# Mutating a minibinder against a Lachnospiraceae putative acetyltransferase

The target was a putative acetyltransferase from Lachnospiraceae.

Target sequence: MDGKAVRPFQAGDLDAVMEIWLSANLQAHSFIPEEYWRENAREVRRLLPEAAVYVREEDGVPVGFIGLQGNYIAGLFVRPDRQSCGIGGELLQFAREQNSCLCLSVYKKNERALDFYLRQGFRIKAWRTDENTGEQEVSMSWRGER

Starting binder: SRLRRKFRRVRRLLLERGFVLDFFGGAPVIKRTRDLDPAGEELFELLERVLRRHIPNFYTPDGMDEAFDEFERILRAQ

Predicted complex (target, then binder):
């Protein structure tokens, strides 16, 4: 797997990671106005380096990333043209190696992500309305075997 | 910076109580990382109310500073 690795975020990754963040959210969340993502992108860009971020690269170029806050997956994003290539699973496996349990939220209408996490062994815990978008979210959790 | 240090401190206090302040979905949201007992549920609701009150100006330096001060006060009071 030469040139394919999961590694910590580096300052030089920021532009590529923000392109992935925006394009993946626009693709996955067409039920939310596009302006929501574009307006928040500046603030996410400013705060993203404060999180525990790991990138999956191919020959030094990020093609996906995961953001962690303790055992909470704040986001898992893969470049739209590289989805369904196992990259999401690699990022998630990296998170499982760091944590004995994980939790996250995903919009109910994001059926692809919901199906992905169910196949990865996450269980649905609760349903809630996201007050910022008015969309329903599903909270999910996973616990590793000890 | 002072605000960055405060942000890190508030984030640590939140995580210790089973919460995170999630920015990756755009607007800021309080999320839980584990099941909560009744006291934890009351704390969660309080933190959400505080965050909602601050959201119009949250991403300004003054807004974040004020919100973080209030979060910290609440979290330390138990």

Every structure and every effect reported here came from computational prediction rather than measurement.

## 1. F7Y

Once F7Y was introduced, the binder was predicted to be neither tighter nor weaker than the starting design, which remained the current lead. Phe7, in the binder's first helix, rested against target Glu50, and tyrosine did the same. Binder Phe23 also picked up a contact with target Val44, but the added hydroxyl found no evident partner.

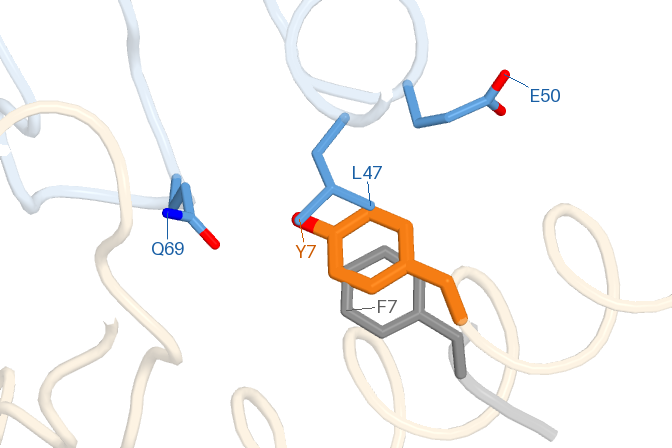
F7Y beside target Leu47, Glu50 and Gln69, with the old side chain in gray, the new one in orange and target residues in blue. These views use one predicted model apiece and draw its polar contacts as dashes; a bond that most other predictions lack is treated as absent in the text.

## 2. R32Y

According to the prediction, R32Y made the binder no better or worse at holding the target. Arg32, in the binder's second strand, placed its positive charge near target Arg128. Tyrosine removed that pairing of like charges, lying against Arg128 and hydrogen bonding to it. The chemistry looked more favorable, so the contacts did not explain the lack of gain. The current lead kept Arg32.

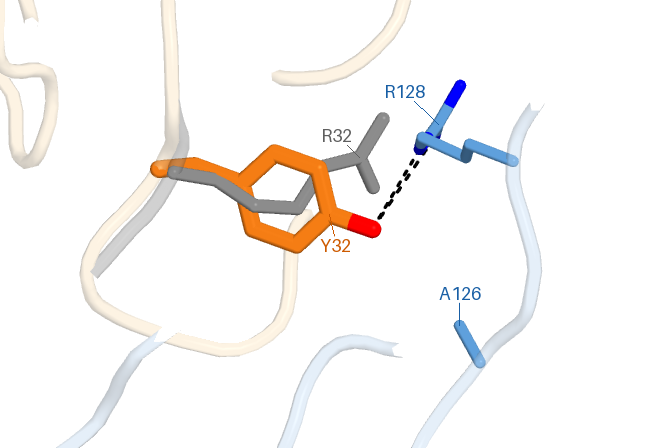
R32Y near target Ala126 and Arg128.

## 3. F7N

Modeling suggested that, with F7N, the binder retained its affinity for the target. Asparagine replaced the ring's packing against target Glu50 with a hydrogen bond, while binder Arg8 and Arg11 lost their polar links to that glutamate. Elsewhere, binder Phe23 met target Val44, and the backbone of binder Ala27 bonded to target Asn40. These changes may have offset one another, and the mutation was not kept.

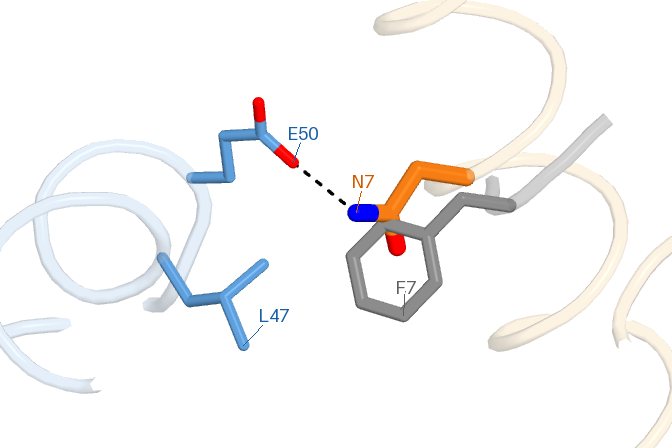
F7N with target Leu47 and Glu50.

## 4. R52P

Benchmarked against the current lead, the R52P mutant ranked about equally for predicted binding and was set aside. Arg52, in the binder's second helix, had formed a salt bridge with target Glu131, whereas proline made no lasting contact. The bridge therefore seemed dispensable, and even proline's tendency to disrupt helices carried no apparent cost.

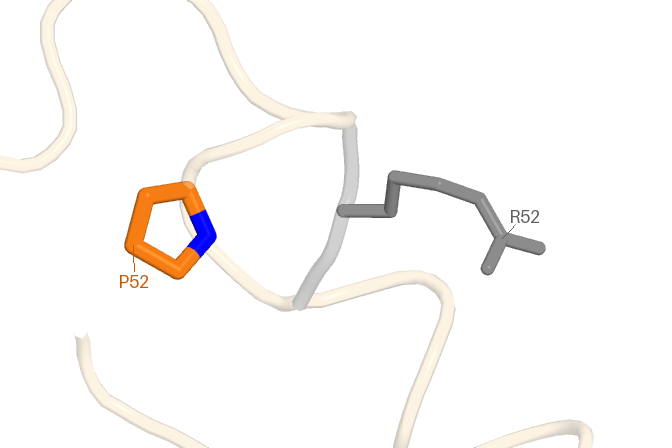
R52P with the old binder overlaid on the new pose and no target residue near enough to draw.

## 5. D22G

Should D22G be made, the prediction indicated, recognition of the target would continue essentially unaltered. Asp22, in the binder's first strand, lay against target Tyr72 and hydrogen bonded to it. Glycine gave this up and only grazed target Gln69, while binder Phe24 lost contact with target Val53. The aspartate side chain apparently contributed little overall, although it stayed in the current lead.

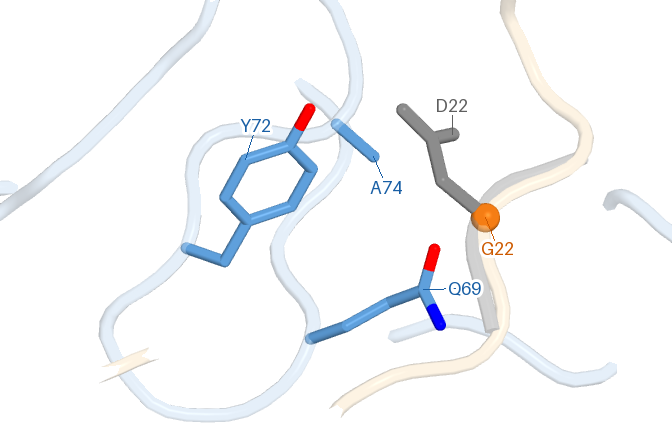
D22G among target Gln69, Tyr72 and Ala74.

## 6. V20S

Once V20S was introduced, the design became a weaker binder in the model, and the mutation was rejected. Val20, in the binder's first strand, nestled against target Gln69 and Tyr72. Serine still touched Tyr72 and now hydrogen bonded to Gln69, but binder Lys31 lost its hydrogen bond to target Ser105. Extra packing by binder Leu15, Asp22 and Phe24 did not compensate. A branched, nonpolar side chain probably covered this surface better than a small polar one.

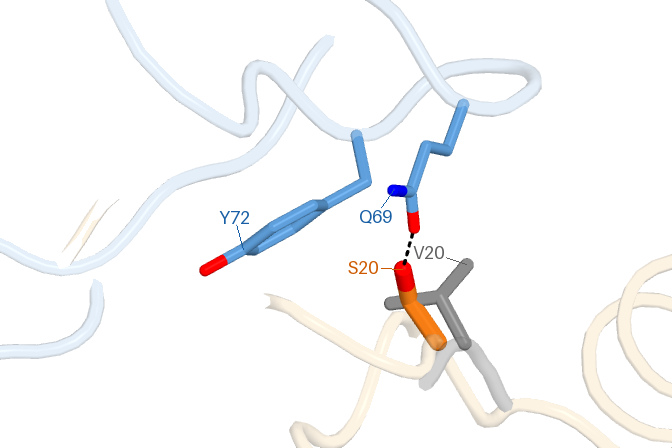
V20S beside target Gln69 and Tyr72.

## 7. K31W

According to the prediction, K31W made the binder far worse at holding the target. From the binder's second strand, Lys31 lay along target Tyr72, hydrogen bonded to target Ser105 and formed a salt bridge with target Glu137. The mutant could not be placed reliably, so its contacts were unknown. Lysine's slender chain and charged tip plausibly suited this site in ways a bulky, neutral indole could not, and Lys31 was retained.

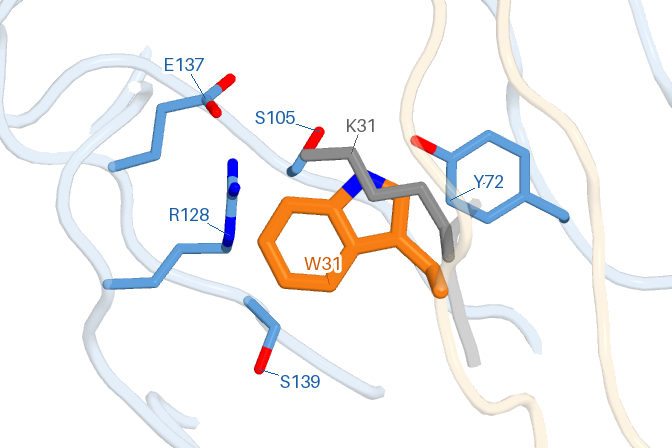
K31W with target Tyr72, Ser105, Arg128, Glu137 and Ser139.

## 8. D22F

Modeling suggested that, with D22F, the binder lost much of its affinity for the target, so the mutant was discarded. The binder's first-strand aspartate had engaged target Tyr72, but phenylalanine yielded no trustworthy arrangement of the complex. Since glycine had been tolerated here, losing the aspartate's hydrogen bond was an unlikely cause. More probably, the large ring did not fit.

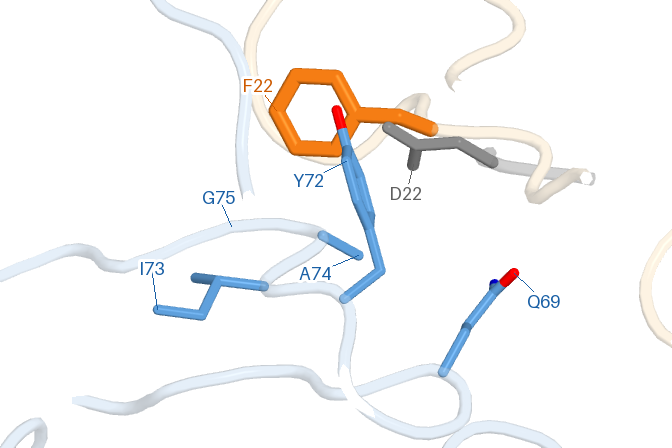
D22F near target Gln69, Tyr72, Ile73, Ala74 and Gly75.

## 9. Y59D

Benchmarked against the current lead, the Y59D mutant ranked higher for predicted binding and took its place. Tyr59, in a binder loop, had leaned on target Glu43. Aspartate kept that contact and added a salt bridge to target Arg42. Binder Pro61 also met target Arg46 and the backbone of binder Ala27 bonded to target Asn40, although binder Phe24 left target Val53. The benefit could have come from adding the charge or from removing the ring, and this mutant alone could not separate the two.

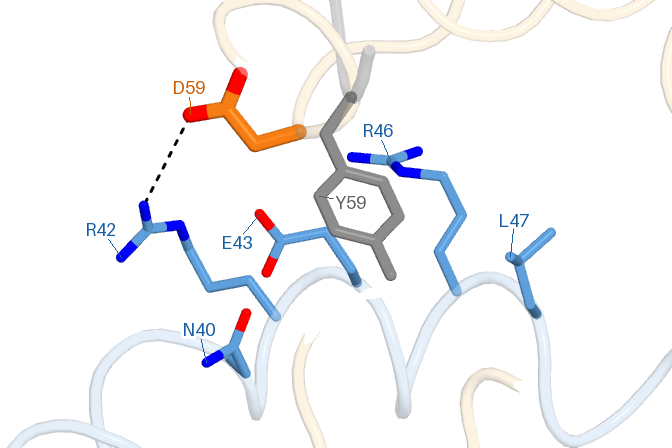
Y59D among target Asn40, Arg42, Glu43, Arg46 and Leu47.

## 10. P38A

Should P38A be added to the current lead, now carrying Y59D, recognition of the target was expected to stay much the same. Neither proline nor alanine at this position in the binder's second helix made a persistent contact with the target. The result fitted a position with little role at the interface, and Pro38 stayed.

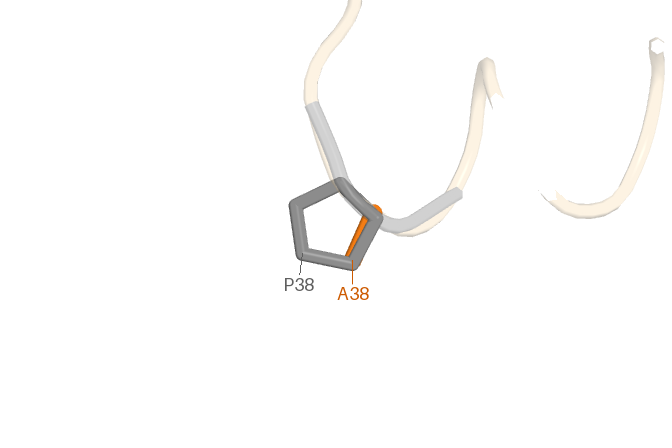
P38A, with no target residue close enough to be shown.

## 11. D22L

Once D22L was introduced, the modeled binding became weaker, and the mutation was dropped. Leucine in the binder's first strand touched target Tyr72 and Ala74 but could not make the aspartate's hydrogen bond. Binder Val20 lost its packing with target Gln69, and binder Phe24 exchanged target Phe65 for Val53. With glycine neutral, leucine harmful and phenylalanine much more so, hydrophobic bulk was the likely problem, perhaps because it displaced neighboring contacts.

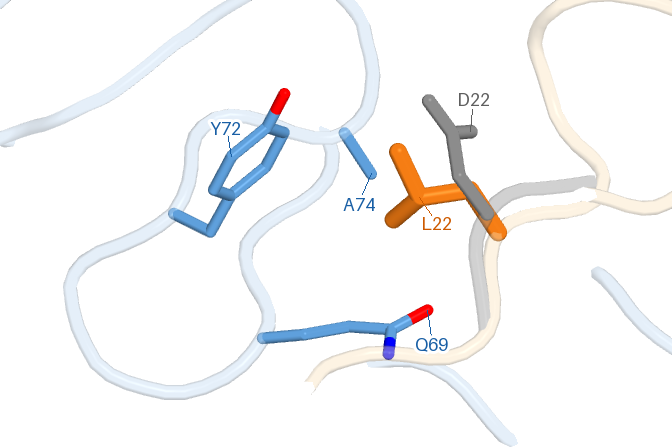
D22L beside target Gln69, Tyr72 and Ala74.

## 12. T33Q

According to the prediction, T33Q made the binder worse at holding the target. Thr33, in the loop after the binder's second strand, only brushed target Asn71, Tyr72 and Cys103. The longer glutamine packed against Asn71 and hydrogen bonded to it. Farther off, binder Phe24 regained target Val53 and binder Asp59 lost its packing with target Glu43. These contacts gave no clear reason for the decline, and Thr33 was kept.

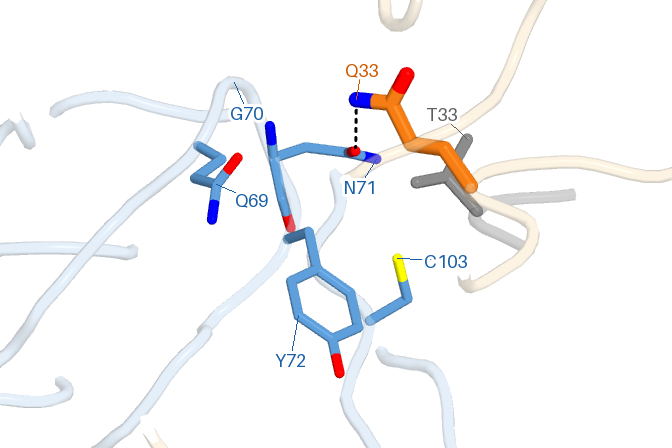
T33Q with target Gln69, Gly70, Asn71, Tyr72 and Cys103.

## 13. D59E

Modeling suggested that, with D59E, the binder retained its affinity for the target. Glutamate preserved the charge in this binder loop but lost the salt bridge to target Arg42 and merely skimmed target Glu43 and Arg46. Binder Phe44 meanwhile gained a contact with target Arg128. The bridge thus appeared unnecessary for the earlier improvement, though the current lead kept Asp59.

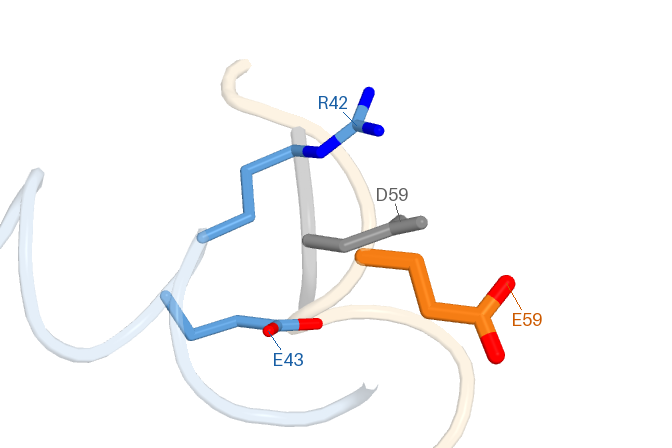
D59E near target Arg42 and Glu43.

## 14. A27Q

Benchmarked against the current lead, the A27Q mutant ranked lower for predicted binding and was not carried forward. Ala27, in the loop between the binder's strands, packed against target Tyr36 and Asn132, and its backbone hydrogen bonded to both and to target Asn40. Glutamine kept those bonds but lost the Tyr36 packing. Binder Pro28 also lost its backbone bond to target Asn132, and binder Arg8 its salt bridge to target Glu50. The long polar side chain may have unsettled a closely fitted loop.

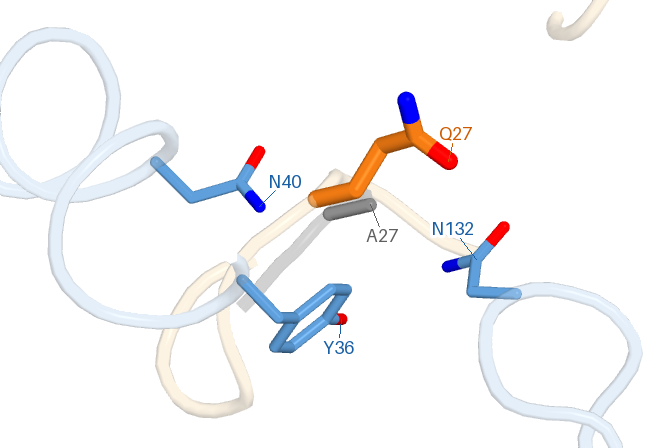
A27Q among target Tyr36, Asn40 and Asn132.

## 15. D59G

Should D59G be made, the model indicated, recognition of the target would continue about as before. Glycine in this binder loop gave up the contacts with target Arg42 and Glu43 and formed a backbone hydrogen bond to target Arg46, while binder Phe44 reached target Arg128. Because aspartate, glutamate and glycine performed alike, the gain from Y59D probably owed more to removing tyrosine than to adding charge. Asp59 remained.

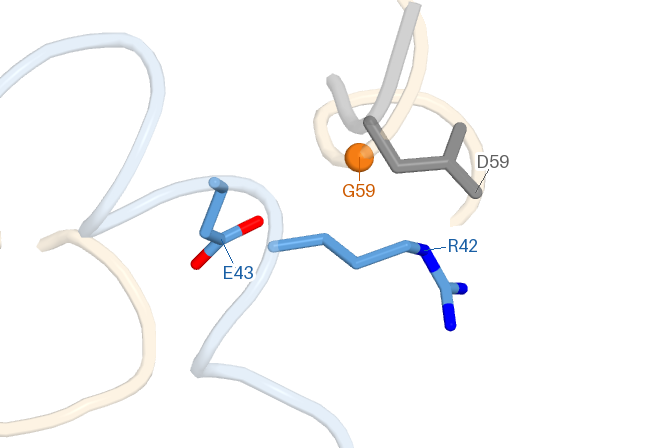
D59G beside target Arg42 and Glu43.

## 16. V29Y

Once V29Y was introduced, the design was predicted to become a far weaker binder, so Val29 stayed. This valine, in the binder's second strand, made only glancing contact with target Asp130 and Asn132. No dependable placement emerged for the mutant, leaving the cause uncertain. Tyrosine may have crowded the target or distorted the binder's own strands, since light contact need not mean spare room.

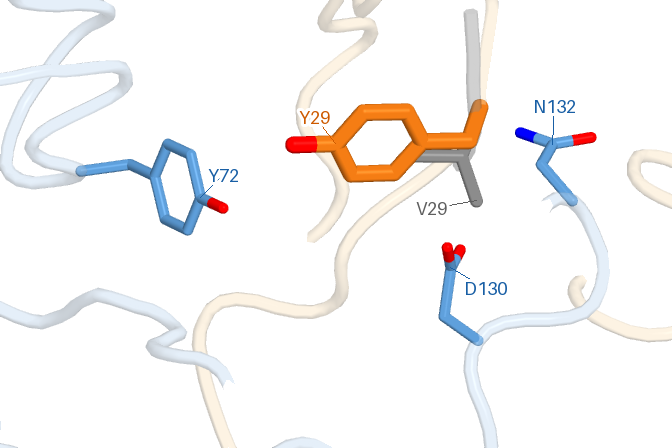
The V29Y mutant overlaid on the earlier design's pose, with target Tyr72, Asp130 and Asn132.

## 17. L15F

According to the prediction, L15F left the binder no better or worse at holding the target, and it was not adopted. Leu15, in the binder's first helix, sat against target Gln69 and Gly70, while phenylalanine kept only Gly70. Binder Phe23 and Phe24 gained packing with target Ala51 and Val53, respectively, but binder Arg8, Ala27 and Asp59 each gave up some contact. The site seemed to accept a larger hydrophobic group without rewarding it.

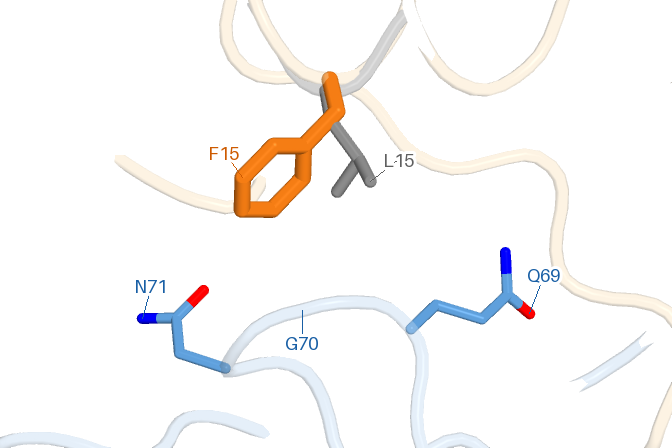
L15F near target Gln69, Gly70 and Asn71.

## 18. G26A

Modeling suggested that, with G26A, the binder gained affinity for the target, and this mutant became the current lead. Gly26, in the loop between the binder's strands, had lain loosely near target Trp21, Tyr36, Trp37, Asn40 and Val44. Alanine settled against Tyr36 and Trp37, its methyl group plausibly filling a small space beside these aromatic residues.

The neighboring contacts changed too. Binder Gly25 and Ala27 let go of target Tyr36, the backbones of binder Phe23 and Gly25 bonded to target Asn40, and binder Phe58 met target Glu43. Alanine's more restricted backbone may also have steadied the loop.

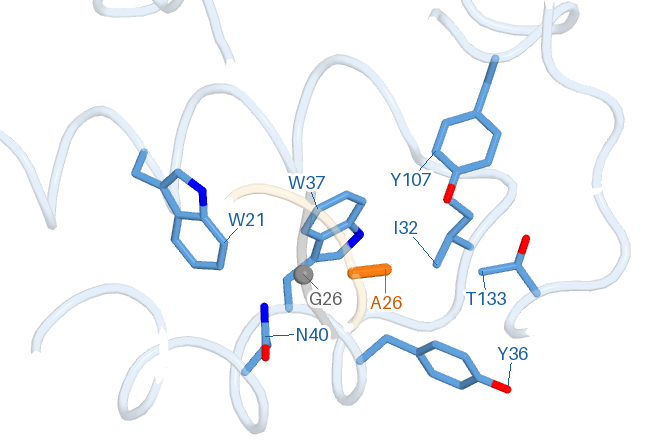
G26A among target Trp21, Ile32, Tyr36, Trp37, Asn40, Tyr107 and Thr133.

## 19. F58Y

Benchmarked against the current lead, the F58Y mutant ranked lower for predicted binding and was rejected. At the end of the binder's second helix, either ring rested on target Glu43. With tyrosine, binder Thr33 gained a contact with target Cys103, but binder Phe68 lost its packing against target Leu47. The added hydroxyl may have disturbed nearby hydrophobic packing, although the direct contact did not explain the loss.

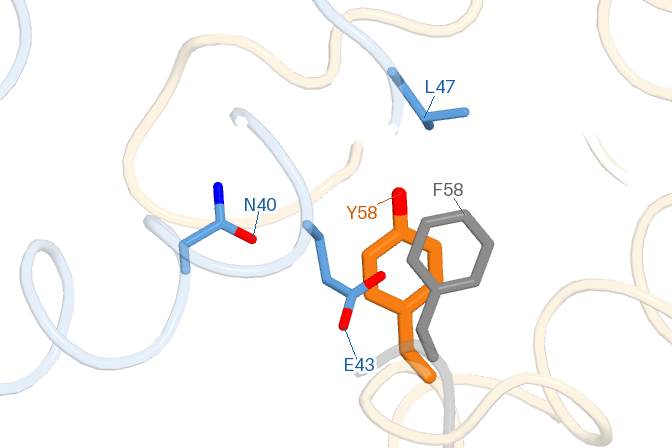
F58Y with target Asn40, Glu43 and Leu47.

## What the predictions favored against this target

The best design was G26A+Y59D. Its predicted binding was far better than that of the starting design, and its interface was modeled with confidence.

Final binder: SRLRRKFRRVRRLLLERGFVLDFFGAAPVIKRTRDLDPAGEELFELLERVLRRHIPNFDTPDGMDEAFDEFERILRAQ

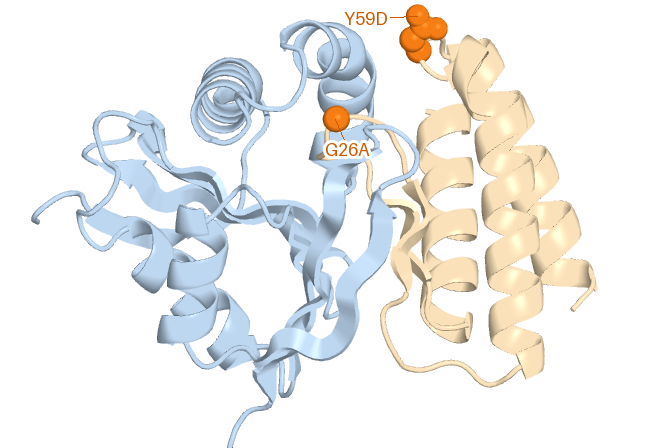
The whole final complex, with the target in pale blue, the binder in pale orange and the G26A+Y59D side chains as orange spheres.

The modeled interface centered on the binder's two strands and their connecting loop. Binder Phe24, never mutated, packed among target Leu48, Ala51, Phe65, Gly67 and Ala74. Beside it, the predictions favored alanine over glycine at binder position 26, facing target Tyr36 and Trp37, and over glutamine at position 27. On the binder's strands, they favored nonpolar Val20 against target Gln69 and Tyr72, a small residue at position 22, compact Val29, and positively charged Lys31 reaching target Ser105 and Glu137.

Around target Glu43, Arg46 and Leu47, binder Phe58, Pro61, Met64 and Phe68 supplied further packing. Phenylalanine was preferred to tyrosine at binder position 58, while aspartate, glutamate or glycine served at position 59. The binder's first helix presented arginines to target Glu50, and binder positions 7, 15, 32, 38 and 52 tolerated the substitutions tried.

The predictions most strongly disfavored large aromatic residues at binder positions 22, 29 and 31. They also argued against Ser20, Leu22, Gln27, Gln33, Tyr58 and Tyr59 in the binder. Overall, they appeared to favor side chains of the appropriate size more consistently than additional hydrogen bonds.